Variants of a minibinder against Borrelia hermsii Variable small protein 11

Target, Variable small protein 11: CNNGGPELKSDEVAKSDGTVLDLAKVSKKIKEVSAFAASVKEVHTLIKSIGDLAKAIGKKIKTDETGTLESSTADQNEQLVAGAFQVVSTVKGELESLVQVDGISDDLKAKVNEAKNANDGLLSKFKSSAKDNESVKKDEEAKKVIDRTNASATELKKLDTAVDELLKAANEAVSAAIAELTAPAKS

Starting binder: GVEELWDRAEELLDRIKELLEEDDPANNEEIEELLRELYNLKAQFPTKKDRQEFKERVFKTLKKYFRMIVGSDNDEVIMMLIYYIEVMQQ

Predicted structure:
């Protein structure tokens, strides 16, 4: 083996301009921003999954081997909608944790808060729809809450936009951190 | 010649990529040895132009690999890559 040349002997390296890079600190910063982005991705995935739940409005599992859905007794969607509500409730807790992450930019924090506000708006729509014990049961009314293709699903669409923008910004923050911390010496 | 030097560089880089993809701390010692050998290869390129081209291509490749593993729990390999990306450019 060639034992000549540099090796990692300390937690520091001098950059070409003479500044000293603390490798443990840099590694921690990169890991933190990457973990933040991973959590944002999880939130984004959960919110997008509501679309799959919406496909089950008015449906039940077909009793053959095809693995498909079939029409059910109309207007019995209250348990399906409660399931979607639980997903959005889980996201609320995750967004609350994300807003408290140290070291995220003001821009990222603002986008987390926008997603949190949109998520709270959707939670409120679930609750108001549930006060009328027939509202969340009805096929068409359930679509207005959890089916993003429905013209009236405005709170879900607002949340969609907010989590899309948050994910984009989080991914950009990871890329920027990598580019800044691994930039080449000027030639 | 220069072709053999590039062939060796690519061999080293490919092996590093394979080990990084495994995401296994048991590979850290081998990864460091490969990175050190890659660093030492720079001086063997015969012209300043060749050495500059080597630095640029290796930097771009190592940055790509770093993005591949940035979320890893293997703190040692992350610090190792940052370290070699920096010293390679000197």
């Amino acid at each position: 083996c060639n034992n000549g040349g540099p090796e990692l002997k300390s937690d520091e390296v001098a950059k070409s301009d003479g500044t000293v890079l603390d490798l443990a600190k840099v590694s921690k910063k990169i890991k933190e921003v990457s973990a933040f982005a991973a959590s944002v991705k999880e939130v984004h995935t959960l919110i997008k999954s509501i679309g799959d739940l919406a496909k089950a409005i008015g449906k039940k599992i077909k009793t053959d081997e095809t693995g498909t859905l079939e029409s059910s007794t109309a207007d019995q969607n209250e348990q399906l909608v409660a399931g979607a509500f639980q997903v959005v409730s889980t996201v609320k807790g995750e967004l609350e944790s994300l807003v408290q992450v140290d070291g995220i930019s003001d821009d990222l924090k603002a986008k987390v808060n926008e997603a949190k506000n949109a998520n709270d708006g959707l939670l409120s729509k679930f609750k108001s729809s549930a006060k009328d014990n027939e509202s969340v049961k009805k096929d068409e009314e359930a679509k207005k809450v959890i089916d993003r293709t429905n013209a009236s699903a405005t709170e879900l669409k607002k949340l969609d936009t907010a989590v899309d923008e948050l994910l984009k910004a989080a991914n950009e923050a990871v890329s920027a951190a990598i580019a800044e911390l691994t930039a080449p010496a000027k030639s | 010649g220069v072709e053999e030097l590039w062939d060796r560089a690519e061999e080293l880089l490919d092996r590093i990529k394979e080990l990084l993809e495994e995401d296994d701390p048991a590979n850290n010692e081998e990864i460091e040895e490969l990175l050190r050998e890659l660093y030492n290869l720079k001086a063997q390129f015969p012209t300043k132009k060749d050495r500059q081209e080597f630095k640029e291509r290796v930097f771009k490749t190592l940055k790509k690999y770093f993005r591949m593993i940035v979320g890893s729990d293997n703190d040692e390999v992350i610090m190792m890559l940052i370290y070699y990306i920096e010293v390679m450019q000197q």

All structures and binding outcomes described here are computational predictions, not measurements.

Trial 1. G71F/Q89P is predicted to be harmful relative to the starting design, which remains the baseline. Binder Gly71 lies in the loop after helix 3, and Gln89 ends helix 4. Neither design can be placed reliably on the target, so contacts cannot explain the difference.

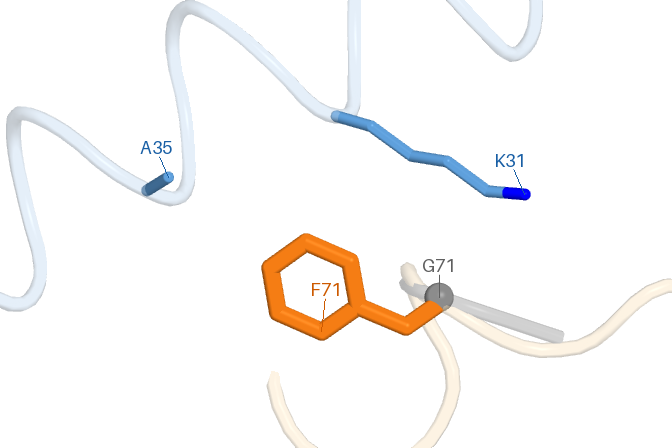
G71F near target Lys31 and Ala35, with the old binder laid onto the new pose, the old residue in gray, the new one in orange and target residues in blue. Only one of the repeated predictions is pictured each time, with dashes for its possible hydrogen bonds; the discussion ignores those that don't recur across predictions.

Trial 2. G71L is predicted to be helpful and becomes the baseline. The binder now adopts a defined pose, with Leu71 resting against Ser34 and Ala35 on a target helix. Leucine probably supplies a nonpolar cover for these small residues, which glycine, lacking a side chain, cannot.

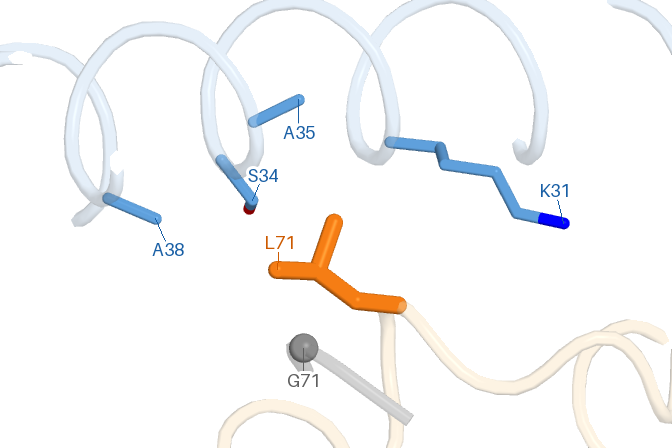
G71L with target Lys31, Ser34, Ala35 and Ala38.

Trial 3. For Y39F, the predicted effect is neutral, and the baseline stands. Either ring at this helix 2 position lies against target Pro6, suggesting that the tyrosine hydroxyl adds little. Elsewhere, binder Gln89 gains contact with target Thr182, while binder Ile82 leaves target Val26.

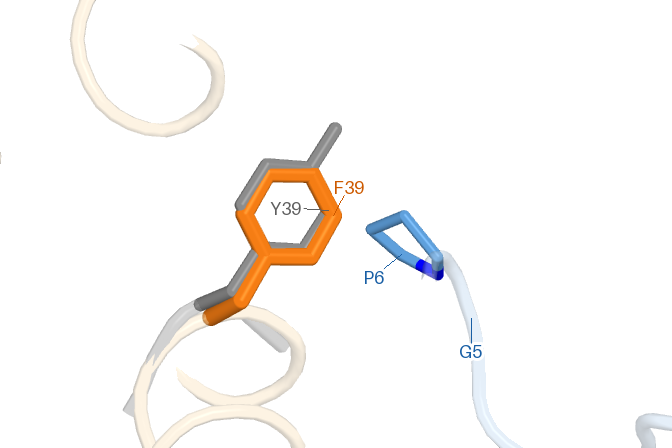
Y39F with target Gly5 and Pro6.

Trial 4. R36Q has a negative predicted effect and is dropped. Arg36, in binder helix 2, contacts target Gly5 and forms a salt bridge with Glu7, whereas the uncharged glutamine only grazes target Asn2, Gly5 and Pro6. Binder Tyr83 and Tyr84 also lose contacts with this N-terminal stretch. The cost may come from loosening it with too little compensation.

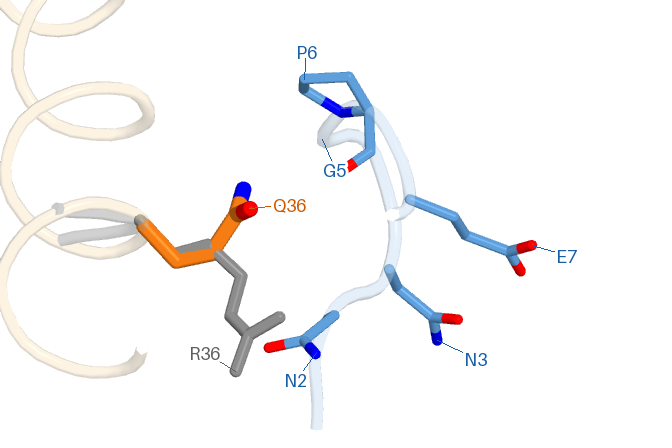
R36Q with target Asn2, Gly5, Pro6 and Glu7.

Trial 5. R36Y is predicted to be harmless but is not adopted. The salt bridge again disappears, yet Tyr36 lies against target Gly4 and Gly5, and binder Glu32 gains a hydrogen bond to the Gly4 backbone. Other contacts can apparently stand in for the charge pair.

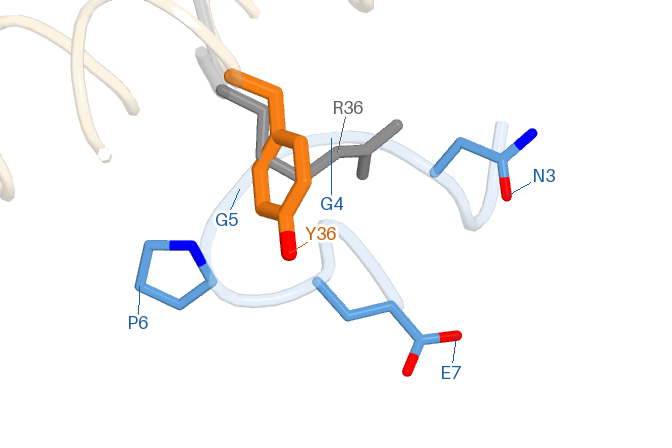
R36Y with target Gly4, Gly5, Pro6 and Glu7.

Trial 6. M79T/Q90N is predicted to be very harmful and is discarded. In the baseline, Met79 of helix 4 sits against target Leu23 and Ala24, and the binder's terminal Gln90 hydrogen-bonds to the backbone of target Ala14. The variant has no reliable placement. Both new side chains are shorter and may fail to reach these partners, but their effects cannot be separated.

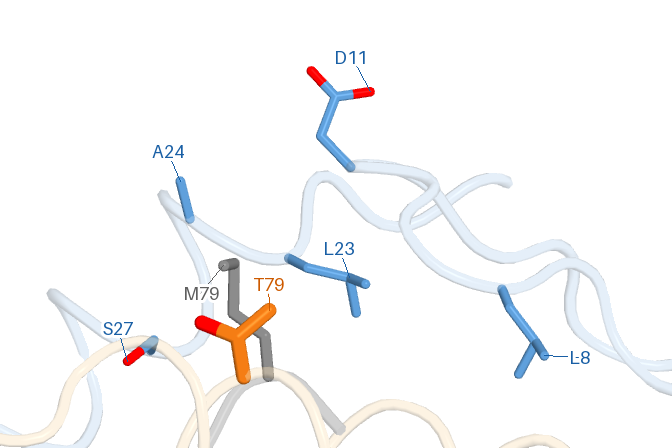
M79T with target Leu8, Leu23, Ala24 and Ser27.

Trial 7. The predicted effect of F59S/Q90L is strongly negative, so the baseline is unchanged. Phe59, in binder helix 3, rests on target Thr182 before the change, and afterwards the whole pose is uncertain. Serine removes most of that side chain's bulk, and leucine cannot make the side-chain hydrogen bond to target Ala14. Either loss, or both, could be responsible.

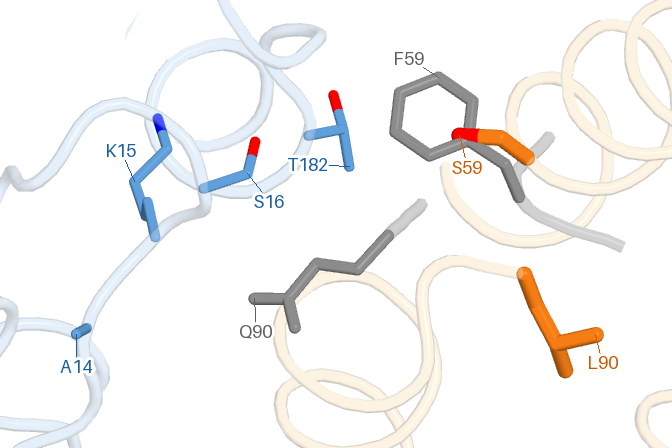
F59S/Q90L with target Ala14, Lys15, Ser16 and Thr182.

Trial 8. R36N/F59T is predicted to be very helpful, and both replacements enter the baseline. Asn36 makes no persistent target contact, and Thr59 only brushes target Thr182. Several contacts with the target's N-terminal stretch disappear. Instead, binder Lys63 hydrogen-bonds to Thr182, while binder Arg67 and Ile85 meet target Val174 and Leu181, respectively. The smaller side chains may let the binder settle against the target's C-terminal helix, although neither can be credited alone.

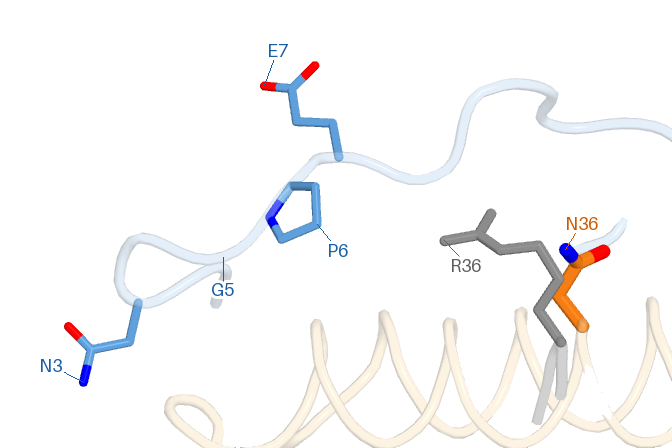
R36N with target Asn3, Gly5, Pro6 and Glu7.

Trial 9. E32V/I78Y has a large negative predicted effect and is dropped. In the baseline, Glu32 of helix 2 has no lasting target contact, and Ile78 of helix 4 lightly touches target Ser27 and Lys31. These sparse contacts do not explain why the variant loses its defined pose. Crowding by tyrosine and valine's weaker preference for helices are both possibilities.

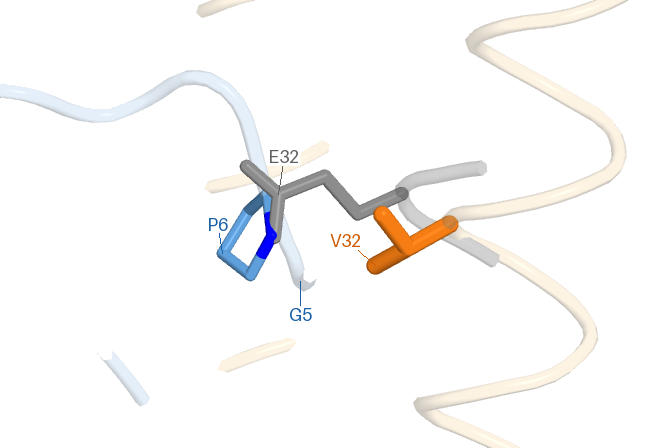
E32V with target Gly5 and Pro6.

Trial 10. For E86V, the predicted effect is positive, and the replacement is carried forward. Both residues at this helix 4 position contact Val13 and Lys15 on a target strand, and binder Ile82 now also reaches target Leu181. Glutamate forms no salt bridge with Lys15 here, so a nonpolar side chain probably better suits Val13 and the hydrocarbon part of the lysine.

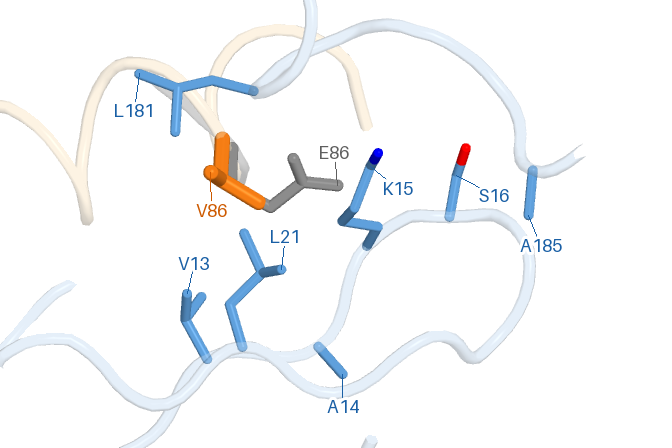
E86V with target Val13, Lys15, Leu21 and Leu181.

Trial 11. Y39T/Y84F is predicted to be harmless, leaving the baseline as it is. Binder Tyr39 lies against target Pro6 in the current baseline, and Tyr84 of helix 4 grazes it. Neither new residue keeps a stable contact, while binder Glu32 and Glu76 gain salt bridges with target Lys9. The Pro6 contacts thus seem replaceable.

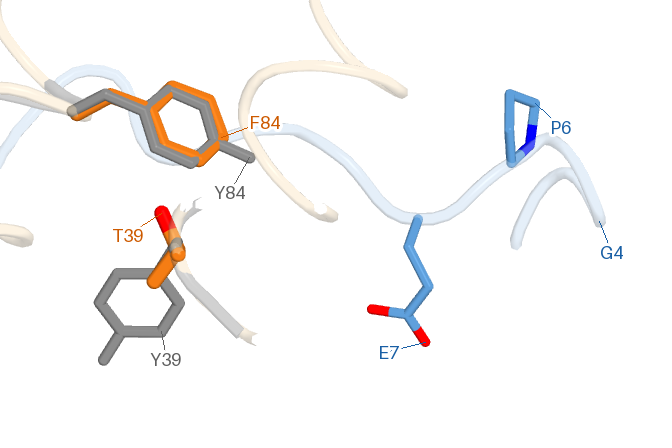
Y39T/Y84F with target Gly4, Pro6 and Glu7.

Trial 12. M79I is predicted to be neutral and is not retained in this trial. Isoleucine keeps methionine's contact with target Leu23 but not with Ala24, and binder Val70 and Leu71 lose their respective contacts with target Ile30 and Lys31. A nonpolar side chain that reaches Leu23 appears sufficient at position 79.

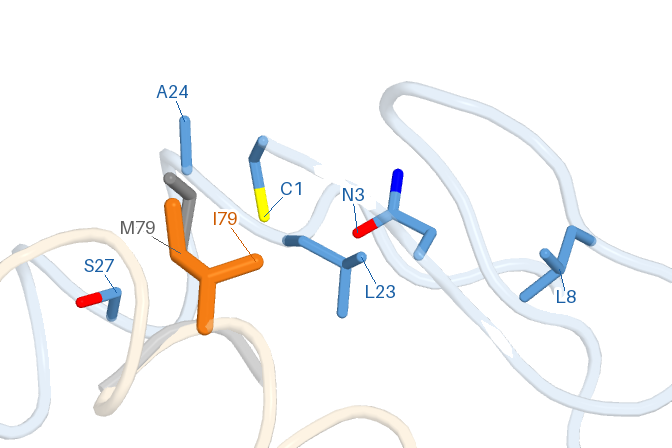
M79I with target Leu8, Leu23, Ala24 and Ser27.

Trial 13. V70A/M79I has no appreciable predicted effect, and the baseline stands. In the binder loop, Val70 rests against target Ile30, whereas alanine only skims Lys31 and Ser34. Ile79 again meets target Leu23. New contacts from binder Phe66 and Val86 to target Leu181 may offset the lighter loop packing.

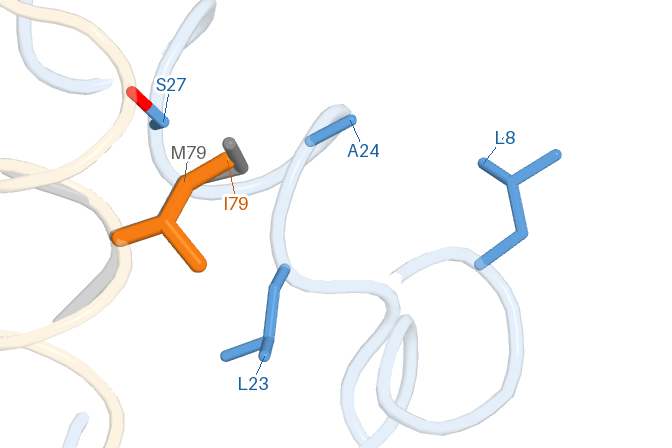
M79I with target Leu8, Leu23, Ala24 and Ser27.

Trial 14. F66L/M79I is predicted to be slightly helpful, and both replacements are kept. Phe66, in binder helix 3, spans target Ile30 and Ile178, while leucine contacts only Ile178. Ile79 stays against target Leu23. Since M79I alone is neutral, the small gain probably comes from Leu66, at least alongside Ile79. The smaller side chain may fit more easily between the target helices, though the contacts show no clear cause.

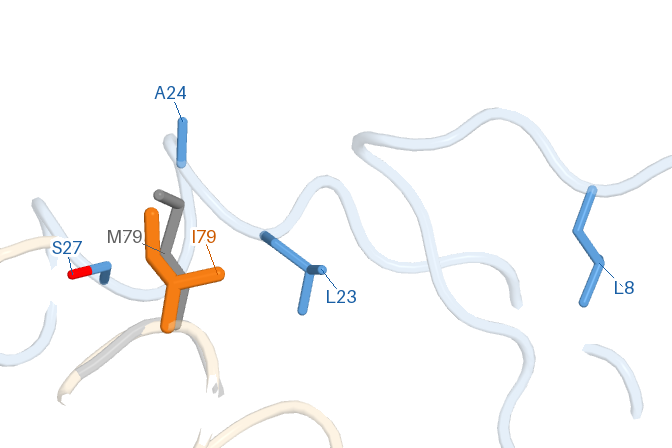
M79I with target Leu8, Leu23, Ala24 and Ser27.

Trial 15. I78Q is predicted to be harmless and is not taken up. Where isoleucine makes only glancing contact, glutamine hydrogen-bonds to the side chain and backbone of target Ser27 and lies against Lys31. These bonds may merely repay the cost of removing water from the polar groups.

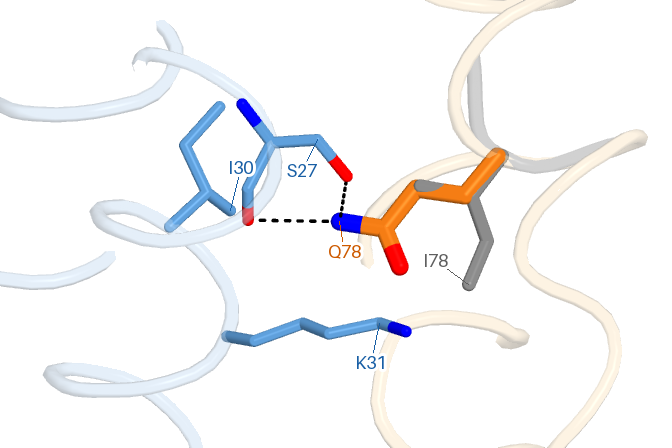
I78Q with target Ser27, Ile30 and Lys31.

Trial 16. The predicted effect of I85L is neutral, so Ile85 remains. This helix 4 side chain shifts from target Leu181 to neighbouring Thr182, apparently an even exchange. Binder Gln90 also trades its hydrogen bond to target Ala14 for packing against Ser16, which suggests that this bond is not indispensable.

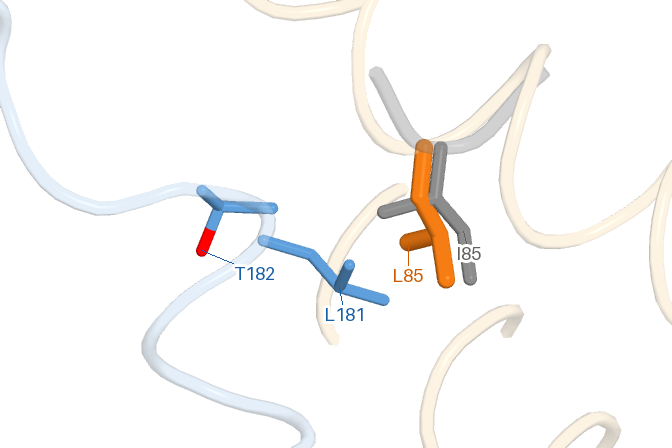
I85L with target Leu181 and Thr182.

Trial 17. Q89M is predicted to be harmless, and the baseline keeps glutamine. Methionine preserves the contact with target Thr182, and its backbone hydrogen-bonds to target Ser16, while binder Arg67 loses its bond to target Asn171. The glutamine amide seems unnecessary for packing at this end of helix 4.

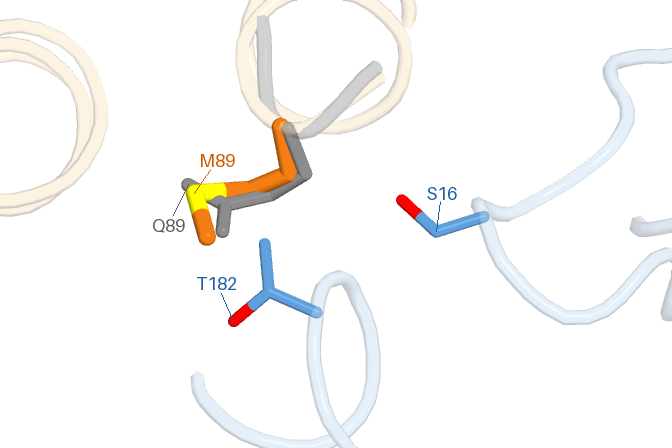
Q89M with target Ser16 and Thr182.

Trial 18. V86I has a neutral predicted effect and is not carried forward. Both side chains contact target Val13, Lys15 and Leu181, while binder Ile82 loses contact with target Leu23. The site appears to accept an extra carbon without benefiting from it.

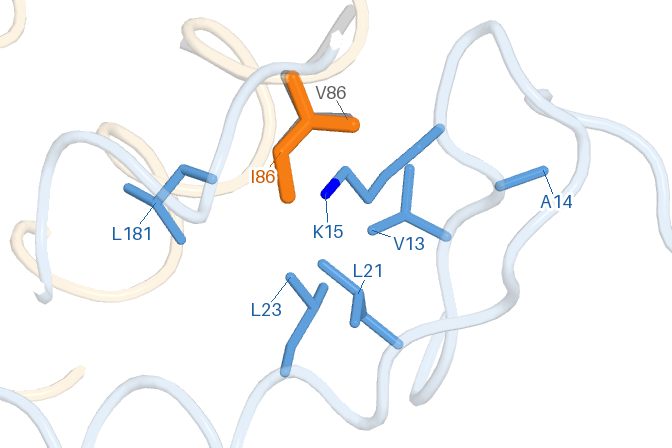
V86I with target Val13, Lys15, Leu23 and Leu181.

Trial 19. V86P/Q89A is predicted to be harmless, and the baseline is retained. Pro86 keeps valine's contacts with target Val13, Lys15 and Leu181. Ala89 still touches target Thr182 and bonds through its backbone to Ser16. Proline usually disrupts helices, but may be tolerated here because it is compact, nonpolar and near the end of the chain.

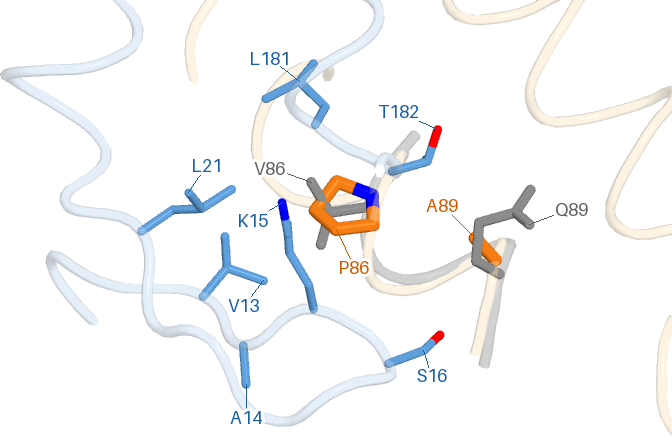
V86P/Q89A with target Val13, Lys15, Ser16, Leu181 and Thr182.

The best design overall is the baseline from trial 14, which carries R36N/F59T/F66L/G71L/M79I/E86V. Its interface is modelled with confidence, and its predicted binding is far better than that of the starting design.

Final binder: GVEELWDRAEELLDRIKELLEEDDPANNEEIEELLNELYNLKAQFPTKKDRQEFKERVTKTLKKYLRMIVLSDNDEVIIMLIYYIVVMQQ

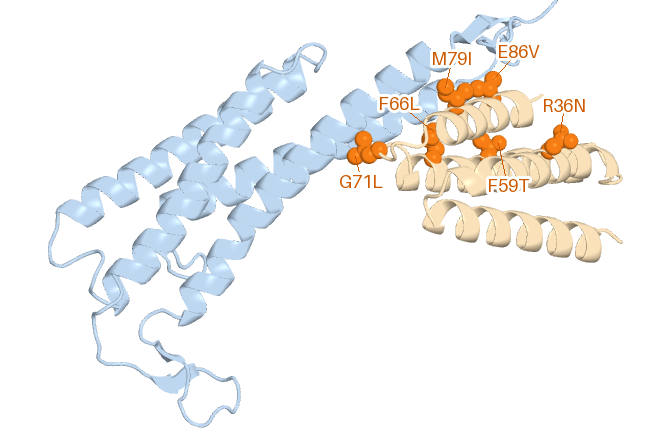
The whole final complex, with the target in pale blue, the binder in pale orange and side chains that differ from the start as orange spheres.

The predictions favor a binder that presents a largely nonpolar face from helix 3, helix 4 and the loop between them. The clearest preferences are leucine rather than glycine at 71, against target Ser34 and Ala35, and a compact nonpolar residue rather than glutamate at 86, against target Val13, Lys15 and Leu181. Leucine at 66, on target Ile178, appears slightly preferable to phenylalanine. Methionine or isoleucine serves at 79, on target Leu23, and isoleucine or leucine at 85. Binder Ile82, never varied, lies among target Leu23, Val26, Ser27 and Leu181.

Polar residues border this face in the model. Binder Lys63 hydrogen-bonds to target Thr182, binder Arg67 bonds to target Asn171 and Ser175, and binder Asp75 pairs with target Lys31, though none of the three is tested by replacement. Asn36 and Thr59 are favored as a pair, while contacts with the target's N-terminal stretch seem exchangeable and extra hydrogen bonds from position 78 bring no predicted gain. The combinations to avoid are G71F/Q89P and, especially, M79T/Q90N, F59S/Q90L and E32V/I78Y. Two of these remove Gln90, so keeping glutamine there is prudent, although its own contribution is not isolated.